Substitutions in a minibinder against ribosome maturation factor RimM

The target was ribosome maturation factor RimM from Clostridia.

Target sequence: MAKKPLLETGRIVNTHGINGEVKVQPWSDSPDFLLDFDKFYIDGQYMKVLSSRLHKDMVLILFEGVNNINDAMRLKNKVIFIDRNDVKLEEGSWFIQDAIGLPVYNTDGAEIGKLKDVLELPGGNVFVVQGETEHLIPSKGGFIKEVDIDGERIVVELIEGM

Starting minibinder sequence: GGELRFFRRERRRGDLYFHFVVGDDHIVIIPQLIDARDGRYTFVFTVFIFHPDGSVDVYPNIGRIVVPSPDAVDLLEARAWRVLRDVLAQ

Folding the sequences together gives this model.
């Protein structure tokens, strides 16, 4: 299965100030992830980052060529992307987008469905696995045993009723 | 144990859930539609109790209710409060 070359990583939700900064809502739990990139793909082209900084759970970014509030307004509501190959993942980490659609197996080897979605909830993420029934499996607590993106499989340990 | 400090009814990308903070625990209650026929919509709930130490208690398939609409949010919320009380009483 071919992986998408571009990963959605956030959305420009507003302008900031008069000098062209934009406010980005990141898709990840860790907004400081966005601070490591010197460019983002937006609306069909790469835009070079001149500066970026955290603001609570959002990121303020100044792009090359975005010099005033009018320029920044043209970017409002656009989704930003990164190149998958520009990302340095910690060992054992993976992108949610790469896991969607993978077959999910219980520890006894039985396929229980496919990963339909990951709910990013207060307290922790929950895998939504669609088989004959819908399984809701928390990412914390030891229920997720393996996520193997390259091997295209996820292994979980279900409890009764889950 | 702990005192209820927060409640919010949320929709995230169209998904309904009920979030409670009790003591230091985050409790999330998710309604799941399991049957829809003849204007009758049957829901069950899964409860997640996320503890600060990373452990999670899970109460799946509880609080069964039949409602007249898949969008009967007020009825589902009322049942979620009862589900919360039942789970916390354990």
């Amino acid at each position: 299965m071919a992986k998408k070359p571009l990963l959605e990583t956030g959305r420009i939700v507003n302008t900031h100030g008069i000098n062209g900064e934009v406010k980005v809502q990141p898709w990840s739990d860790s907004p400081d992830f966005l601070l490591d990139f010197d460019k983002f793909y937006i609306d069909g082209q790469y835009m070079k980052v001149l500066s970026s900084r955290l603001h609570k759970d959002m990121v303020l970014i100044l792009f090359e060529g975005v010099n005033n509030i009018n320029d920044a307004m043209r970017l409002k509501n656009k989704v930003i992307f990164i190149d998958r190959n520009d990302v340095k993942l910690e060992e054992g980490s993976w992108f949610i987008q790469d896991a969607i659609g993978l077959p999910v197996y219980n520890t006894d080897g039985a396929e229980i469905g496919k990963l339909k979605d990951v709910l990013e909830l207060p307290g922790g993420n929950v895998f939504v696995v669609q088989g004959e029934t819908e399984h809701l499996i928390p990412s914390k607590g030891g229920f997720i045993k393996e996520v193997d993106i390259d091997g295209e499989r996820i292994v979980v340990e279900l409890i009764e009723g889950m | 144990g702990g005192e209820l400090r927060f409640f919010r009814r949320e929709r995230r990308r169209g998904d309904l859930y009920f979030h409670f903070v009790v003591g230091d625990d985050h409790i999330v209650i998710i309604p799941q539609l399991i049957d829809a026929r003849d204007g009758r919509y049957t829901f069950v709930f899964t409860v997640f109790i996320f503890h600060p130490d990373g452990s999670v208690d899970v109460y799946p398939n509880i609080g069964r209710i039949v409602v007249p609409s898949p969008d009967a949010v007020d009825l589902l919320e009322a049942r979620a409060w009862r589900v919360l009380r039942d789970v916390l009483a354990q």

Every structure and every judgment about binding here came from computational prediction, and none from measurement.

The first variant made the substitutions F48->K + F50->Y in the starting binder, which served as the baseline. F48 had rested against target V126, L136 and P138, and F50 against target G123 and G124. The pair was predicted to be severely damaging, and no reliable binding arrangement emerged. A charge on a nonpolar patch was a plausible cause, although the two substitutions could not be judged separately.

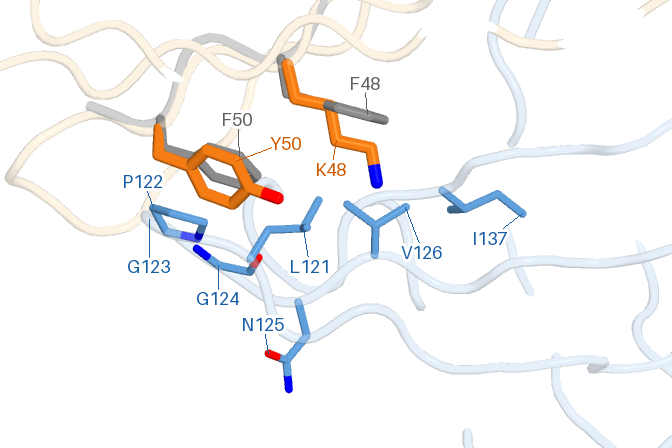
F48->K + F50->Y laid onto the baseline pose near target G123, G124 and V126, with old side chains gray, new ones orange and target residues blue. Throughout, dashed lines are the polar contacts of just the one model drawn; the text goes by what most predictions agree on, which may be fewer bonds.

F48->T placed a small, uncharged side chain where the ring had met target V126, L136 and P138. It was predicted to weaken binding. Threonine reached only P138, and contacts shifted elsewhere, suggesting that a large side chain was needed to span this hydrophobic surface.

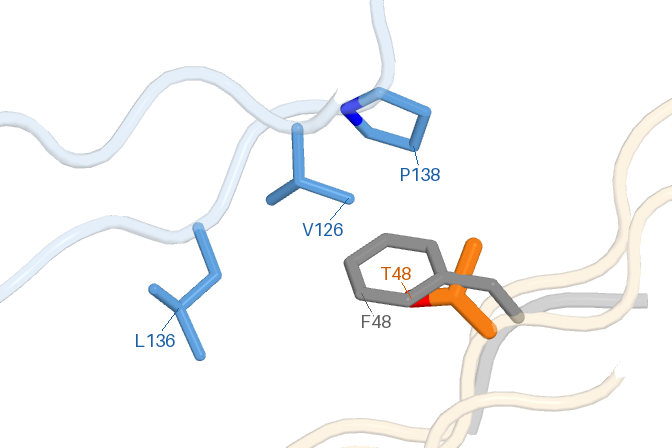
F48->T beside target V126, L136 and P138.

F50->N exchanged the ring over target G123 and G124 for a short amide. The predicted effect was strongly negative, and the binder could not be placed with confidence. Glycines leave the backbone exposed, and a flat aromatic face probably covered it better than asparagine could.

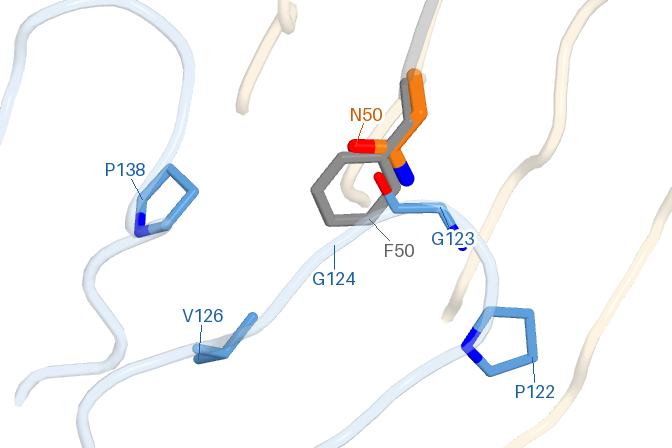
F50->N laid onto the baseline pose near target P122, G123 and G124.

V58->A shortened a side chain that touched target P138, F143 and M162. This was predicted to be tolerated, without displacing the baseline. Alanine only grazed target F143, I159 and M162. Among several shifts elsewhere, binder V28 met target L121 and binder T46 met target L136, which may have compensated.

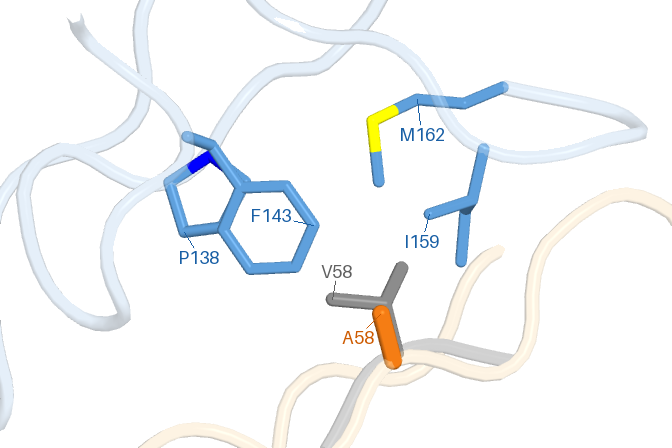
V58->A with target P138, F143, I159 and M162.

V58->E put a carboxylate at the same site, where valine had met target P138, F143 and M162. It was predicted to impair binding greatly, leaving no dependable model of the complex. Taken with the alanine result, this suggested that the site could spare some bulk but could not accommodate a charge stripped of its water.

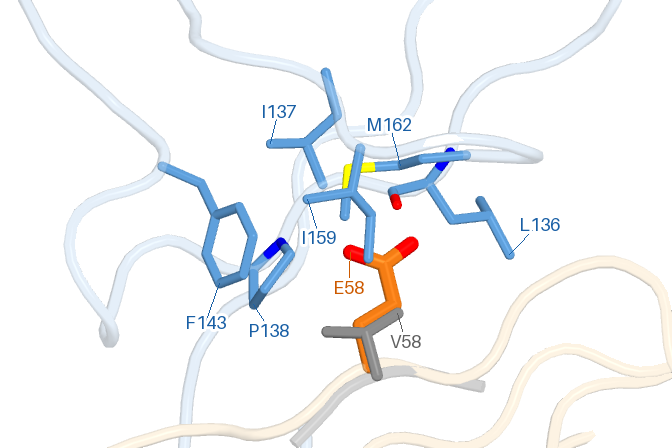
V58->E laid onto the baseline pose near target P138, F143 and M162.

In F50->R + P60->D, charged residues replaced the ring on target G123 and G124 and the proline against target G161 and M162. The variant was predicted to be highly damaging, and its position on the target was uncertain. Either substitution could have spoiled a close, uncharged contact.

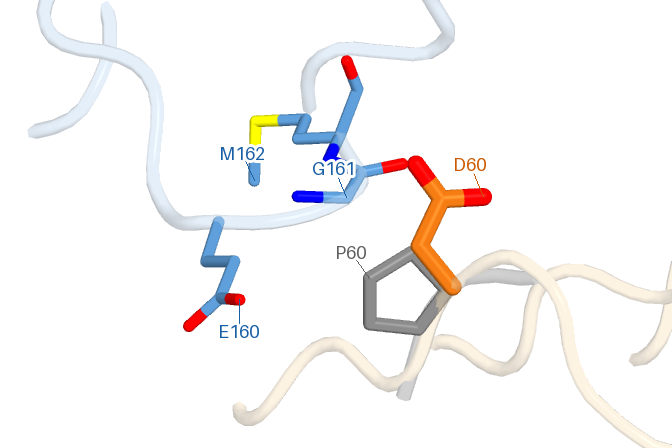
P60->D laid onto the baseline pose near target E160, G161 and M162.

R12->N removed an arginine that lay against target E120, formed a salt bridge with it and hydrogen-bonded to its backbone. The substitution was predicted to strengthen binding and entered the baseline. Asparagine made no consistent contact with the target in this model, so the contacts did not explain the gain.

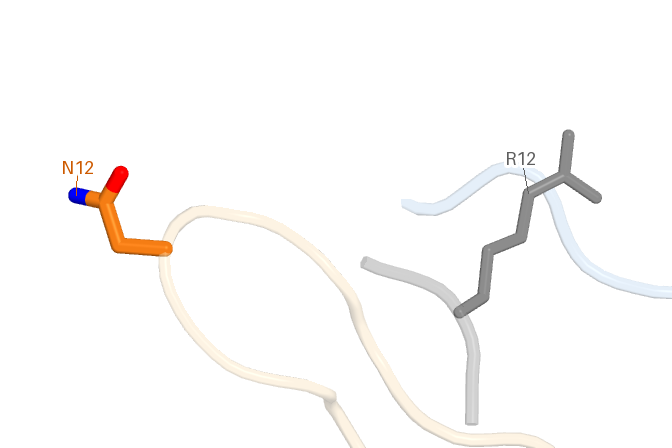
R12->N, with the old binder laid onto the new pose and no target residue near enough to draw.

D15->R reversed the charge of a residue on the binder's second strand that sat close to target D117. The predicted effect was positive, and R15 was carried forward alongside N12. The arginine lay along target L119 and formed a salt bridge with target E134, while binder N12 gained contact with target L121. Trading repulsion for attraction on this acidic surface was the likely benefit.

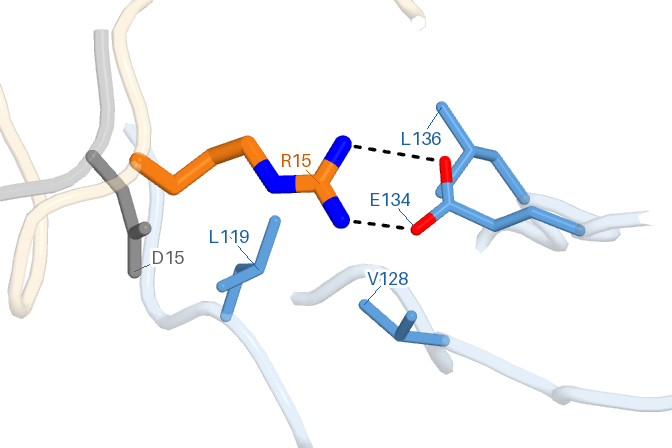
D15->R with target L119, V128, E134 and L136.

R15->A + F48->R removed the arginine touching target L119 and E134 and introduced another in place of the ring on target V126, L136 and P138. Together they were predicted to weaken binding sharply, and no trustworthy pose was found. The result fitted the earlier losses at position 48, though giving up the salt bridge may also have contributed.

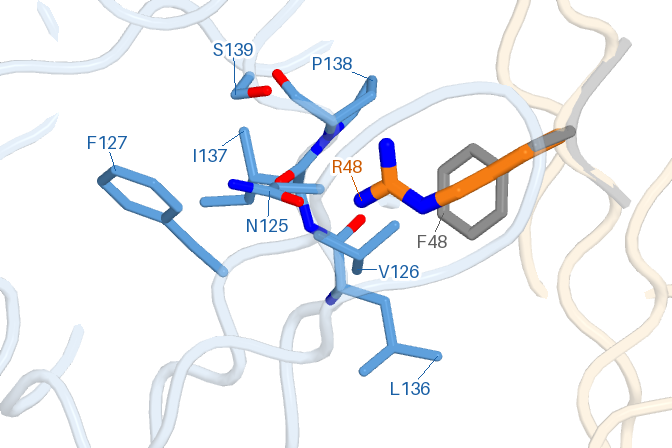
F48->R laid onto the baseline pose near target V126, L136 and P138.

N61->M changed a residue on the binder's fifth strand that only brushed target G161. The predicted effect was neutral, and the baseline stood. Methionine made the same marginal contact, apparently finding no surface against which to bury its nonpolar chain.

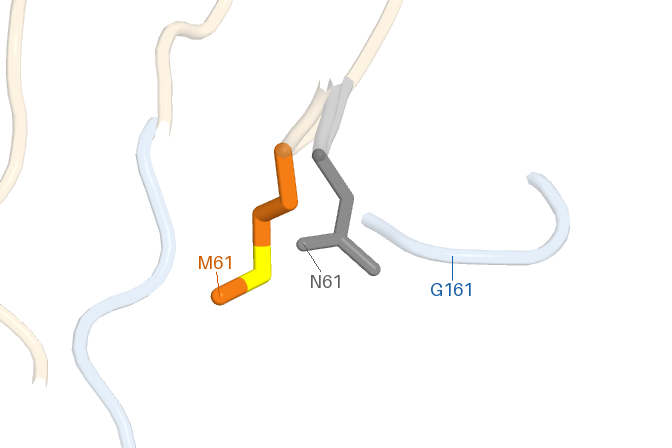
N61->M beside target G161.

Q32->V + F50->Y altered a glutamine that touched target L136 and hydrogen-bonded to both the side chain and backbone of target E134, along with the ring over target G123 and G124. This combination was predicted to impair binding severely. Valine lost the hydrogen bonds and scarcely reached either partner, while tyrosine touched target G123 and K140. Binder H26 lost target G123, although other contacts formed. The missing hydrogen bonds offered one explanation, but tyrosine was never tested alone and could have shared the blame.

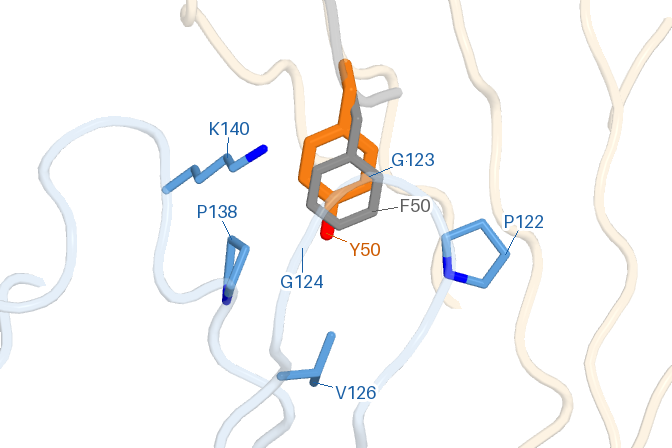
F50->Y with target G123, G124, P138 and K140.

R15->K + H26->V replaced the arginine at target L119 and E134 and a histidine against target G123. The pair was predicted to be tolerated and was not retained. Lysine preserved both the L119 contact and the salt bridge, valine touched target P122 and G123, and binder V28 also met P122. Either long, positive side chain seemed able to serve at position 15.

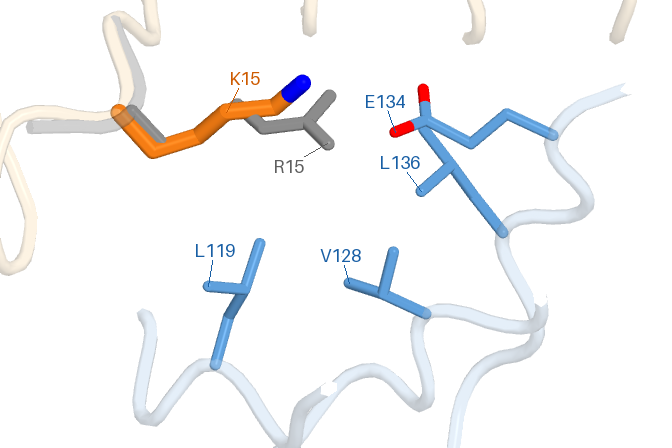
R15->K with target L119, V128, E134 and L136.

N12->E replaced an asparagine that, in the current baseline, touched target L121 and hydrogen-bonded to the backbone of target E120. It was predicted to leave binding about unchanged, so N12 stayed. Glutamate kept the backbone bond and lay along target L119, E120 and L121, while binder R13 gained packing against target D117 but lost its bond to target V118. Since an acid did about as well as asparagine, charge pairing with E120 appeared unnecessary.

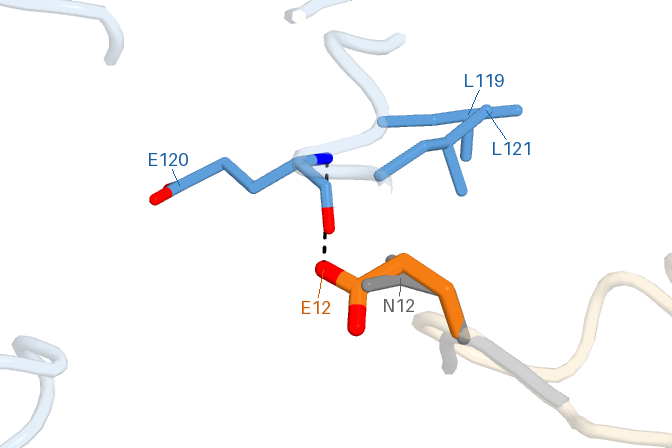
N12->E alongside target L119, E120 and L121.

V28->I + N61->K lengthened two loosely engaged side chains, the valine just reaching target L121 and P122 and the asparagine target G161. The variant was predicted to be advantageous and became the baseline. Isoleucine settled against P122, lysine donated hydrogen bonds to the backbones of target E134 and M162, and binder F50 gained contact with target P138. Closer packing and a polar link between two target segments could each have helped, but neither substitution was isolated.

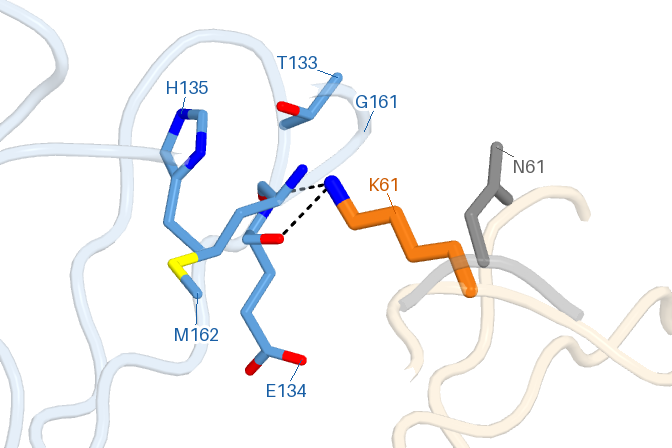
N61->K with target E134, G161 and M162.

V56->E introduced an acid where valine had lain against target P138, K140 and G141. The predicted effect was large and negative. Glutamate still touched P138 and K140 and hydrogen-bonded to the G141 backbone, but binder H26, F50 and V58 lost contact with target G123, P138 and I159, respectively. Accommodating the charge probably loosened the surrounding interface more than the new bond could offset.

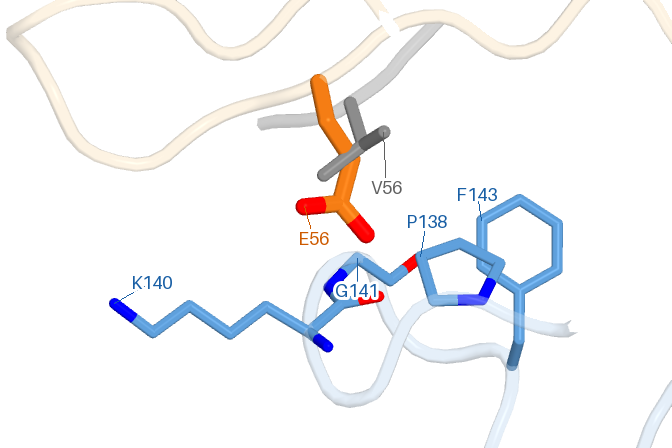
V56->E with target P138, K140, G141 and F143.

R13->K exchanged a loop arginine that formed a salt bridge with target D117 and a hydrogen bond to the backbone of target V118. It was predicted to be tolerated, with no advantage over the baseline. Lysine reproduced both interactions, which likely explained the similar outcome, although binder P60 lost contact with target I159.

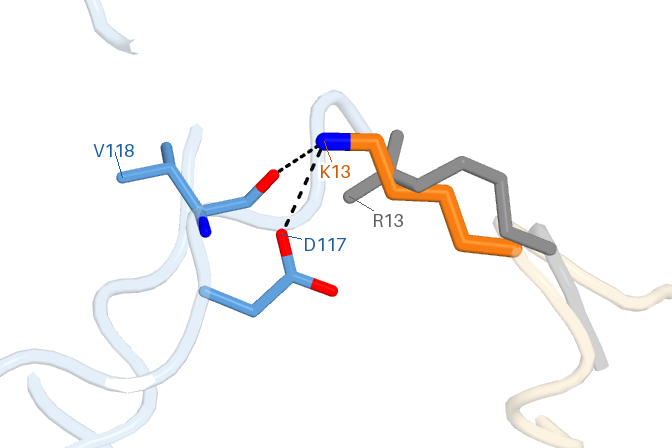
R13->K beside target D117 and V118.

The best design of the series carried R12->N + D15->R + V28->I + N61->K. Together these substitutions were predicted to improve binding greatly over the start, and the interface was modelled with confidence.

Final minibinder sequence: GGELRFFRRERNRGRLYFHFVVGDDHIIIIPQLIDARDGRYTFVFTVFIFHPDGSVDVYPKIGRIVVPSPDAVDLLEARAWRVLRDVLAQ

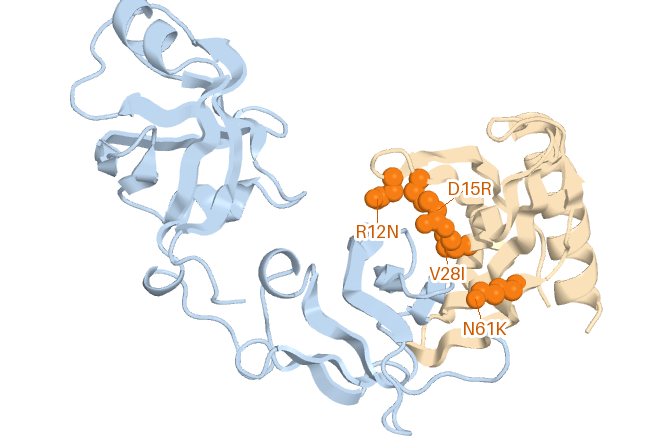
The whole final complex, with the target pale blue, the binder pale orange and the side chains that differ from the start as orange spheres.

Against this target, the predictions favored a binder with a nonpolar center. F48 covered target V126, L136 and P138, and F50 covered the target's G123 and G124 loop; every variant that replaced either phenylalanine was predicted to weaken binding. Binder positions 56 and 58 suited compact hydrophobic side chains, with valine at both or alanine at 58. Charged residues were best avoided across this center, most clearly glutamate at 56 or 58, as were small polar replacements for the rings.

Around that center, the predictions favored long, positive side chains at binder positions 13 and 15, facing target D117 and E134, and disfavored aspartate at 15. Position 12 did better with asparagine or glutamate than with arginine, despite arginine's modelled salt bridge. Support for the remaining preferences came only from paired substitutions: binder Q32 hydrogen-bonded to target E134, binder I28 against target P122, binder P60 against target G161 and M162, and binder K61 reaching the target backbone at E134 and M162.